# Side-chain replacements in a minibinder for a RimI-like enzyme

The target is the ribosomal protein S18 acetylase RimI-like enzyme from Amycolatopsis.

Target sequence: MLAWQSGYRGLLPDELLDGLEPAQRFERWTDIVATNALPDRGTLVAVQEGRVDGFVHLGPNRDEGLPESVGEIWSFYVRPATWRGGVGRKLMAEALRNLSSAGFEAATLWVLDGNDRAMSFYRACGFEPDGAVKADYRGGALRNLRYRRGL

Starting binder sequence: SSSGGLRILRANKKELTKSERHQLAALFKENQQQSGTISEEDLESFLKGIFADSKDDEEDQAFLKELLQ

The two are predicted to dock like this:
Amino acid sequence: MLAWQSGYRGLLPDELLDGLEPAQRFERWTDIVATNALPDRGTLVAVQEGRVDGFVHLGPNRDEGLPESVGEIWSFYVRPATWRGGVGRKLMAEALRNLSSAGFEAATLWVLDGNDRAMSFYRACGFEPDGAVKADYRGGALRNLRYRRGL
Amino acid sequence: SSSGGLRILRANKKELTKSERHQLAALFKENQQQSGTISEEDLESFLKGIFADSKDDEEDQAFLKELLQ
Repeated sequence: MLAWQSGYRGLLPDELLDGLEPAQRFERWTDIVATNALPDRGTLVAVQEGRVDGFVHLGPNRDEGLPESVGEIWSFYVRPATWRGGVGRKLMAEALRNLSSAGFEAATLWVLDGNDRAMSFYRACGFEPDGAVKADYRGGALRNLRYRRGL
Repeated sequence: SSSGGLRILRANKKELTKSERHQLAALFKENQQQSGTISEEDLESFLKGIFADSKDDEEDQAFLKELLQ
């Protein structure tokens, strides 16, 4: 057990922890470390003069019903102050090159319905909605839309 | 290059300074608060990876306490 686990009891729902096999729980908690050790996944960080302006987290697709040849951008974030400076497009281009180099033939991502800026940006990067929709993790009326592009 | 241009790096303890790791962690949490696609489990897995060797590092531990407050 890592030293962090003694402090985690109040940070995760007990129901989630209880529903997972011990090995599955540990592997999930260390995915970030394994991500950077494996060629088909990773986290990329945009840095300008010591300032972190954004990141992308990418790897194999987590959705049911897609072939293993489809990768995923698990998260993508750029500081609002840098949206006009091209950081997002450069970071996305590198993310797509990483997925292509890993052998994926297409990539998907999920974007919150109503986030018009993000949807416009992803379209500018060549993504289009593919019709899949899912409830937001937090529940309620919030919905996420899947976007897809070829590699 | 040292020209001050944009650099895109893999998130690796060897490639990022302490300040850059702290900034990345803060951005990841900011994104999680604005997104339904990053669970608390994902946040903790990310932080464990970035700070795996930081148990005895007082600056990292203080930063994490502040971040997770």

All structures and outcomes here are computational predictions, not experimental measurements.

## Design 1: Position 38

Tyrosine in place of the binder's Ile38 is predicted to be tolerated. Isoleucine rests against the target's Ser75, whereas the larger ring only grazes the target's Phe55. The binder moves, and its Glu30 no longer lies against the target's Tyr77. The starting sequence remains the working design.

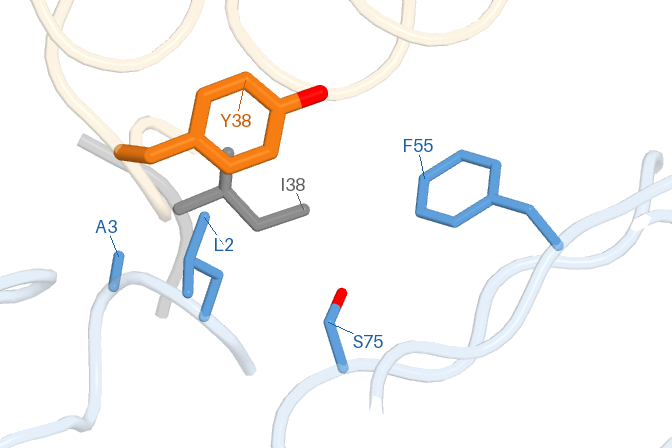
Tyrosine in place of Ile38 near the target's Phe55 and Ser75, with the old side chain gray, the new one orange and target residues blue. The close-ups each come from a single predicted structure, whose polar contacts are dashed; the text counts only contacts that most of the models share.

## Design 2: Position 44

Aspartate in place of Glu44, in the binder's second helix, is predicted to be harmless. Both acids only brush the target, glutamate at Tyr8 and aspartate at Ile32. The binder repositions, trading some contacts for others, including a salt bridge from its Asp42 to the target's Arg62. The working design is unchanged.

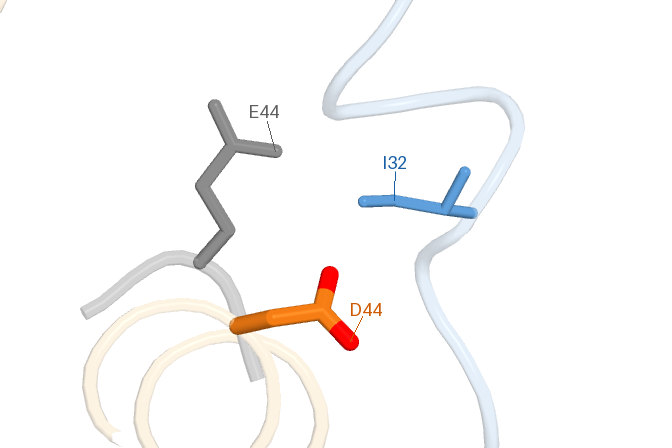
Aspartate in place of Glu44 by the target's Ile32, with the old binder overlaid on the new pose.

## Design 3: Position 51

With glycine in place of the binder's Phe51, the prediction is that the change is tolerated, though it is not kept. The binder shifts, but neither residue makes lasting contact with the target, which may be why a whole ring can go from the second helix.

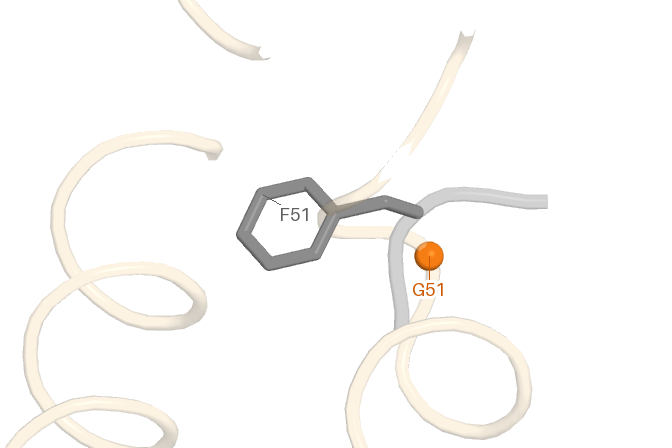
Glycine in place of Phe51, with the old binder overlaid on the new pose and no target residue close enough to draw.

## Design 4: Position 46

Isoleucine in place of the binder's Phe46 is predicted to be harmless. Phenylalanine skims the target's Thr43, while isoleucine settles against Thr43 and His57, so another hydrophobic shape seems to fit. As the binder moves, its Asp42 gains contacts and its Glu30 and Ser45 lose some. Phenylalanine stays.

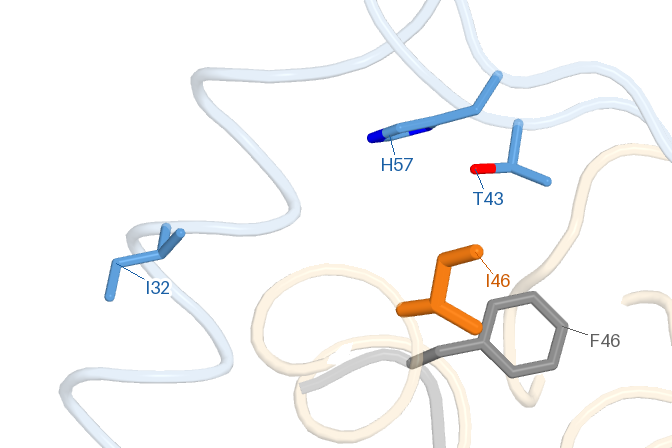
Isoleucine in place of Phe46 beside the target's Ile32, Thr43 and His57.

## Design 5: Position 55

Glutamine in place of Lys55, in a binder loop, is predicted to be tolerated. Neither side chain holds on to the target, so the positive charge appears dispensable. The binder adjusts its position and exchanges a few contacts elsewhere, and the replacement is set aside.

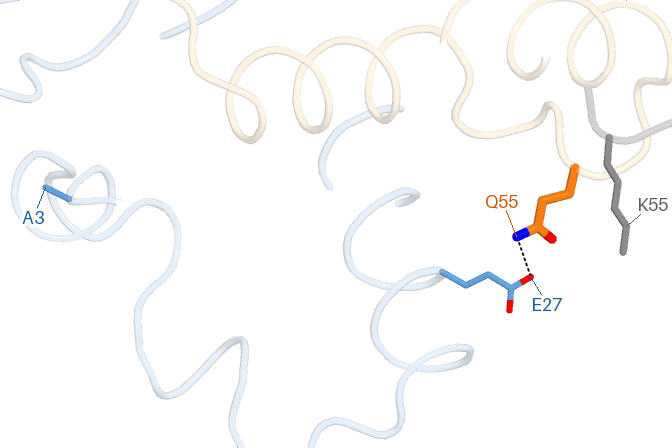
Glutamine in place of Lys55, with the target's Ala3 and Glu27.

## Design 6: Position 55

Valine in place of the binder's Lys55 is predicted to be harmless too. It also stays clear of the target. Charged, polar and hydrophobic residues fare alike here, as expected away from an interface, and the working design keeps lysine.

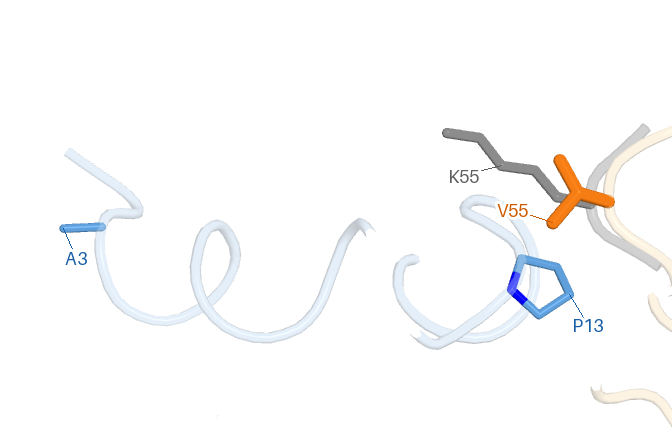
Valine in place of Lys55, with the target's Ala3 and Pro13.

## Design 7: Position 27

Valine in place of Leu27, in the binder's first helix, is predicted to be damaging. Leucine nestles among the target's Val52, Gly54, Phe55, Tyr77 and Arg79, but valine reaches only Phe55 and Tyr77. The binder shifts, and its Glu20 and Glu30 lose packing as well. Valine is hydrophobic but probably too short for this site, so leucine stays.

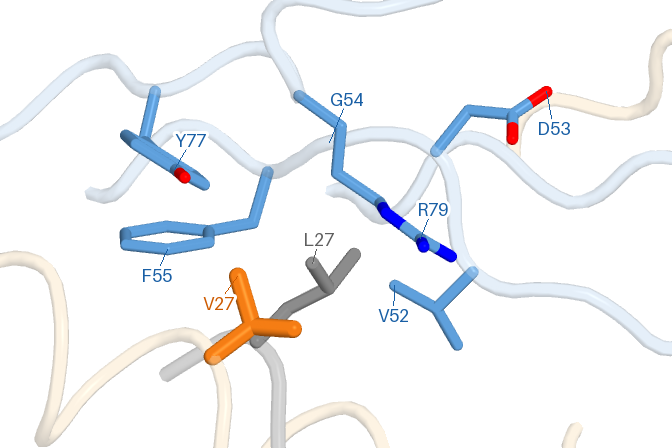
Valine in place of Leu27 among the target's Val52, Gly54, Phe55, Tyr77 and Arg79.

## Design 8: Position 41

For alanine in place of the binder's Glu41, the predicted effect is harmless. Glutamate only brushes the target's Arg25, Arg28 and Trp29, and alanine loses touch with them as the binder resettles. Despite the nearby arginines, this acid on the second helix seems to contribute little. The working design stays as it is.

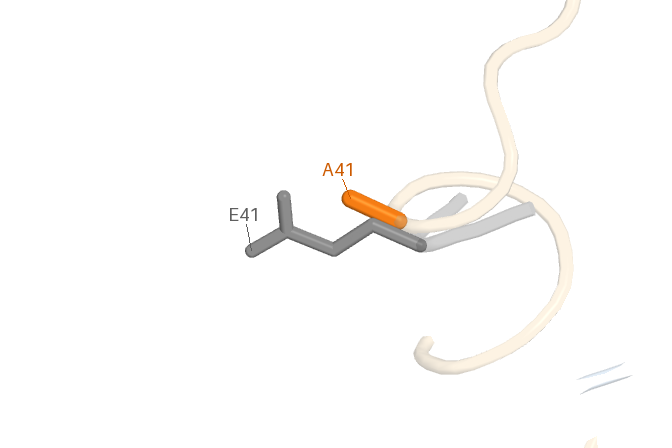
Alanine in place of Glu41, with the old binder overlaid on the new pose and no target residue close enough to draw.

## Design 9: Position 31

Histidine in place of Asn31, in the binder's first helix, is predicted to be advantageous. Both residues lie against the target's Phe55 and Tyr77, so no new partner accounts for the gain. A flat imidazole ring may fit these aromatic side chains better than a small amide does. His31 joins the working design.

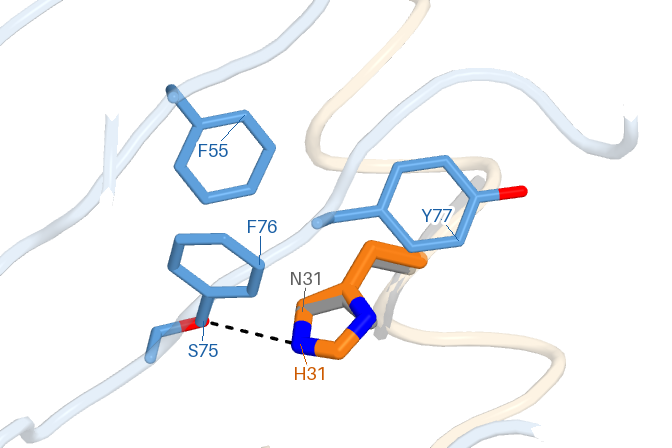
Histidine in place of Asn31 beside the target's Phe55, Ser75, Phe76 and Tyr77.

## Design 10: Position 42

Glutamate in place of the binder's Asp42 is predicted to be tolerated. In the working design aspartate has no stable partner, while the longer glutamate forms a salt bridge with the target's Arg62. The pairing brings no clear benefit, perhaps because water competes for both charges, and is not carried forward.

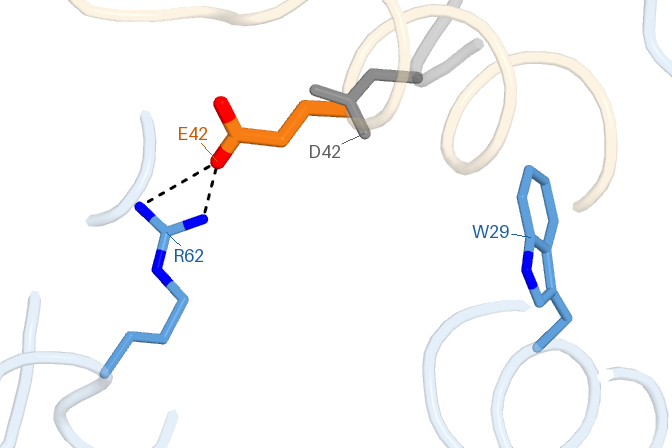
Glutamate in place of Asp42 near the target's Trp29 and Arg62.

## Design 11: Position 45

Putting arginine in place of the binder's Ser45 is predicted to be harmless. Serine here just grazes the target's Arg28, whereas arginine lies against Trp29. Arginine often pairs well with aromatic rings, but this contact leaves the design about level, and serine is retained.

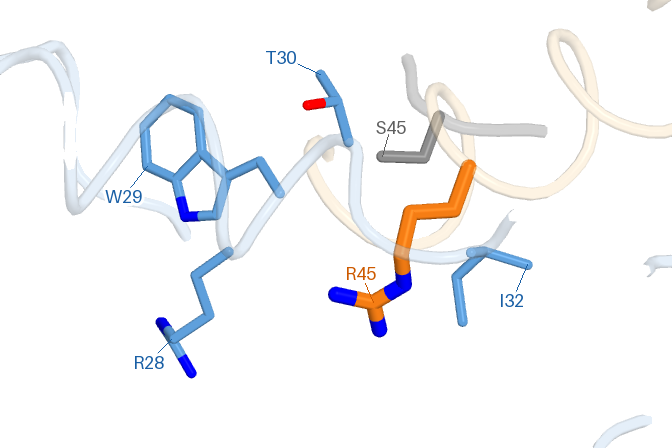
Arginine in place of Ser45 by the target's Arg28, Trp29, Thr30 and Ile32.

## Design 12: Position 49

Serine in place of Gly49, in the binder's second helix, is predicted to be tolerated. Glycine makes no lasting contact, and serine only brushes the target's Asn36 after the binder moves. There seems to be room for a small side chain but little to gain, so glycine remains.

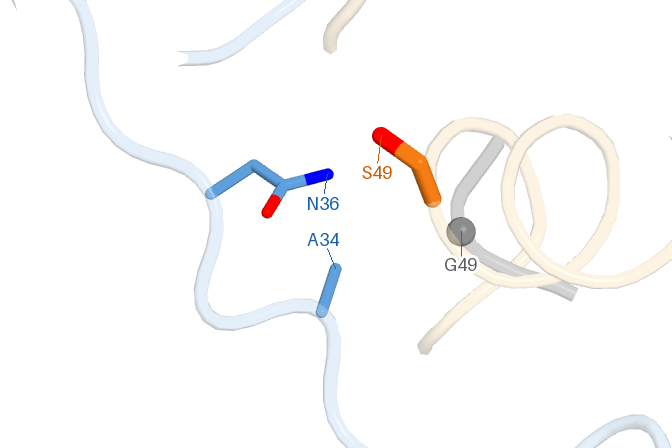
Serine in place of Gly49 near the target's Ala34 and Asn36, with the old binder overlaid on the new pose.

## Design 13: Position 32

Tyrosine in place of Gln32, in the binder's first helix, is predicted to be helpful. Glutamine grazes the target's Tyr137, yet the new tyrosine has no firm target contact. The binder's Ile38 loses a backbone hydrogen bond to Tyr137, while its Asp42 gains the salt bridge to the target's Arg62. That bridge also appears in designs that do not improve, so the contacts leave the gain unexplained. The working design now carries His31 and Tyr32.

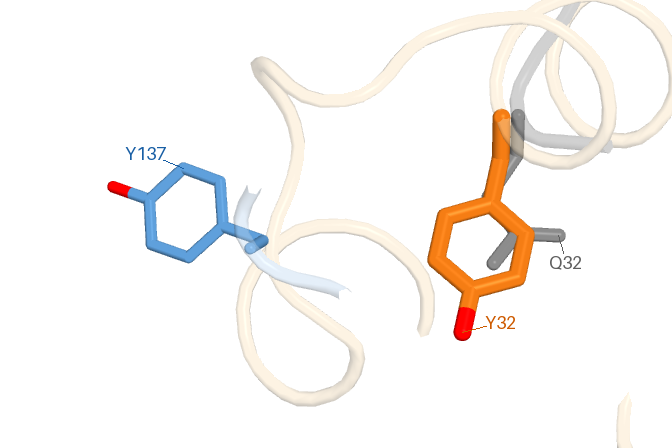
Tyrosine in place of Gln32, with the target's Tyr137.

## Design 14: Position 46

Histidine in place of the binder's Phe46 is predicted to be harmful. In the working design, phenylalanine now sits against the target's Thr43 and His57. Histidine instead meets Trp29 and Val33 and hydrogen-bonds to His57. The binder shifts, losing the backbone bond from its Gly36 to the target's Tyr137, along with the Arg62 salt bridge. Since isoleucine is tolerated in design 4, the site probably prefers a nonpolar side chain. Phe46 stays.

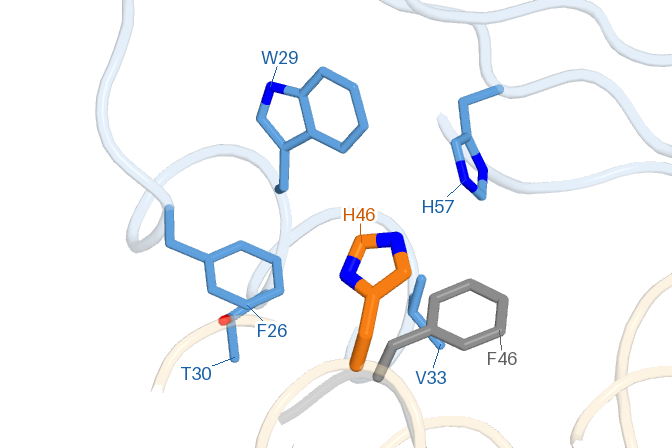
Histidine in place of Phe46 near the target's Trp29, Val33 and His57, with the old binder overlaid on the new pose.

## Design 15: Position 20

Valine in place of Glu20, in the binder's first helix, is predicted to be severely damaging and is dropped. Both residues touch the target's Val47 and Val52, so local contacts do not explain the loss. Farther away, the binder's Gly36, Ser39 and Asp42 let go of the target's Tyr137 and Arg62 as the binder moves. Valine, branched close to the backbone, suits helices poorly and may unsettle this one.

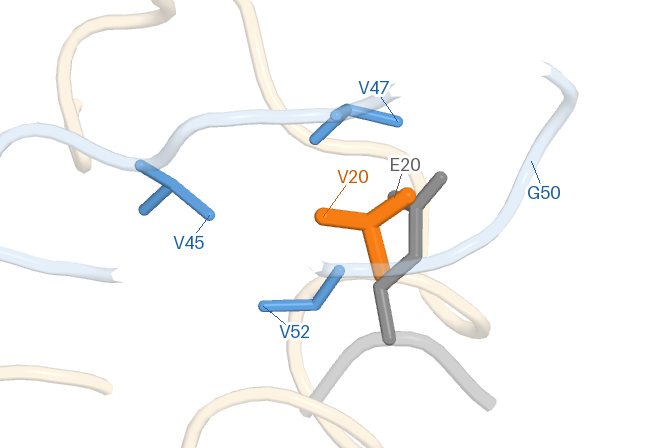
Valine in place of Glu20 beside the target's Val45, Val47, Gly50 and Val52.

## Design 16: Position 9

With aspartate in place of Leu9, on the binder's strand, the change is predicted to be harmful. The backbone hydrogen bond to the target's Val45 survives, but leucine's contact with Val47 disappears, and the binder's Arg7 leans on that valine instead. A short, charged side chain likely makes a poor cover for this hydrophobic patch. Leucine is kept.

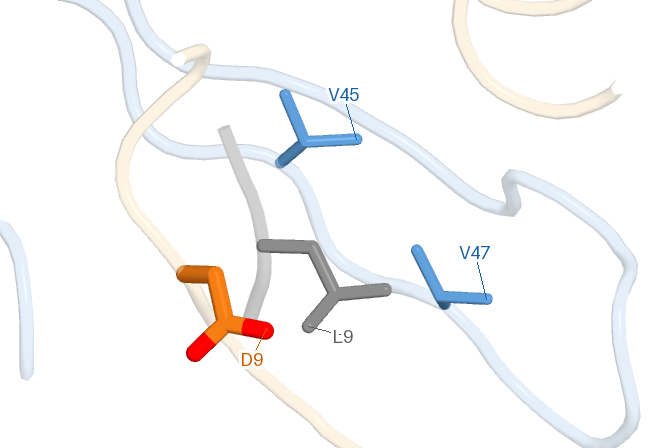
Aspartate in place of Leu9 next to the target's Val45 and Val47.

## Design 17: Position 27

Serine in place of the binder's Leu27 is predicted to be damaging. Like valine, it keeps the target's Phe55 and Tyr77 but misses Gly54 and Arg79. New hydrogen bonds from the binder's second helix do not compensate, and the Arg62 salt bridge is lost. Both smaller residues fare worse, which suggests that leucine's reach matters. The working design is unchanged.

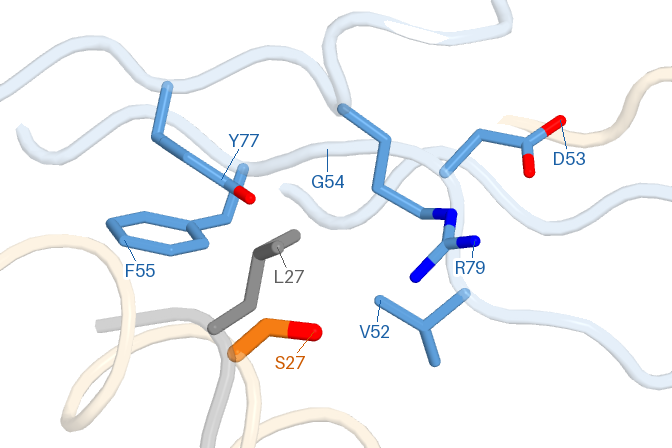
Serine in place of Leu27 among the target's Gly54, Phe55, Tyr77 and Arg79.

## What this target wants from a binder

The best design overall is design 13, with histidine in place of Asn31 and tyrosine in place of Gln32. It is predicted to improve on the starting binder, and its interface is modelled with confidence.

Final binder sequence: SSSGGLRILRANKKELTKSERHQLAALFKEHYQQSGTISEEDLESFLKGIFADSKDDEEDQAFLKELLQ

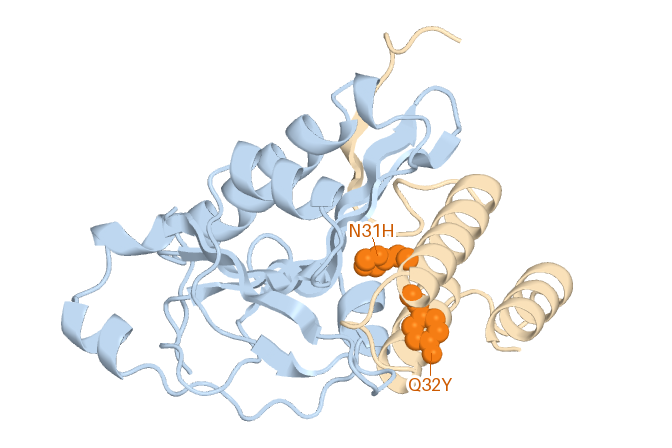
The final complex, with the target pale blue, the binder pale orange and the side chains that differ from the start as orange spheres.

The predictions favor a binder strand whose Arg7, Leu9 and Ala11 pair through the backbone with the target's Val47, Val45 and Thr43. Leucine at position 9 is preferred to aspartate. The binder's Leu6 and Ile8, which are never varied, add hydrophobic contact around the target's Val87, Lys90 and Leu91.

On the first helix, the binder's Leu24, Leu27, Phe28 and His31 gather around the target's Phe55, with Leu27 and His31 also meeting Tyr77. The predictions favor leucine's length at 27, histidine's ring at 31 and, for unclear reasons, tyrosine at 32 and glutamate at 20. On the second helix, they favor a hydrophobic residue at 46, against the target's Thr43 and His57.

The replacements they disfavor are smaller side chains at 27, an acid at 9, histidine at 46 and especially valine at 20. Those tried at binder positions 38, 41, 42, 44, 45, 49, 51 and 55 make little predicted difference, even when they add a contact.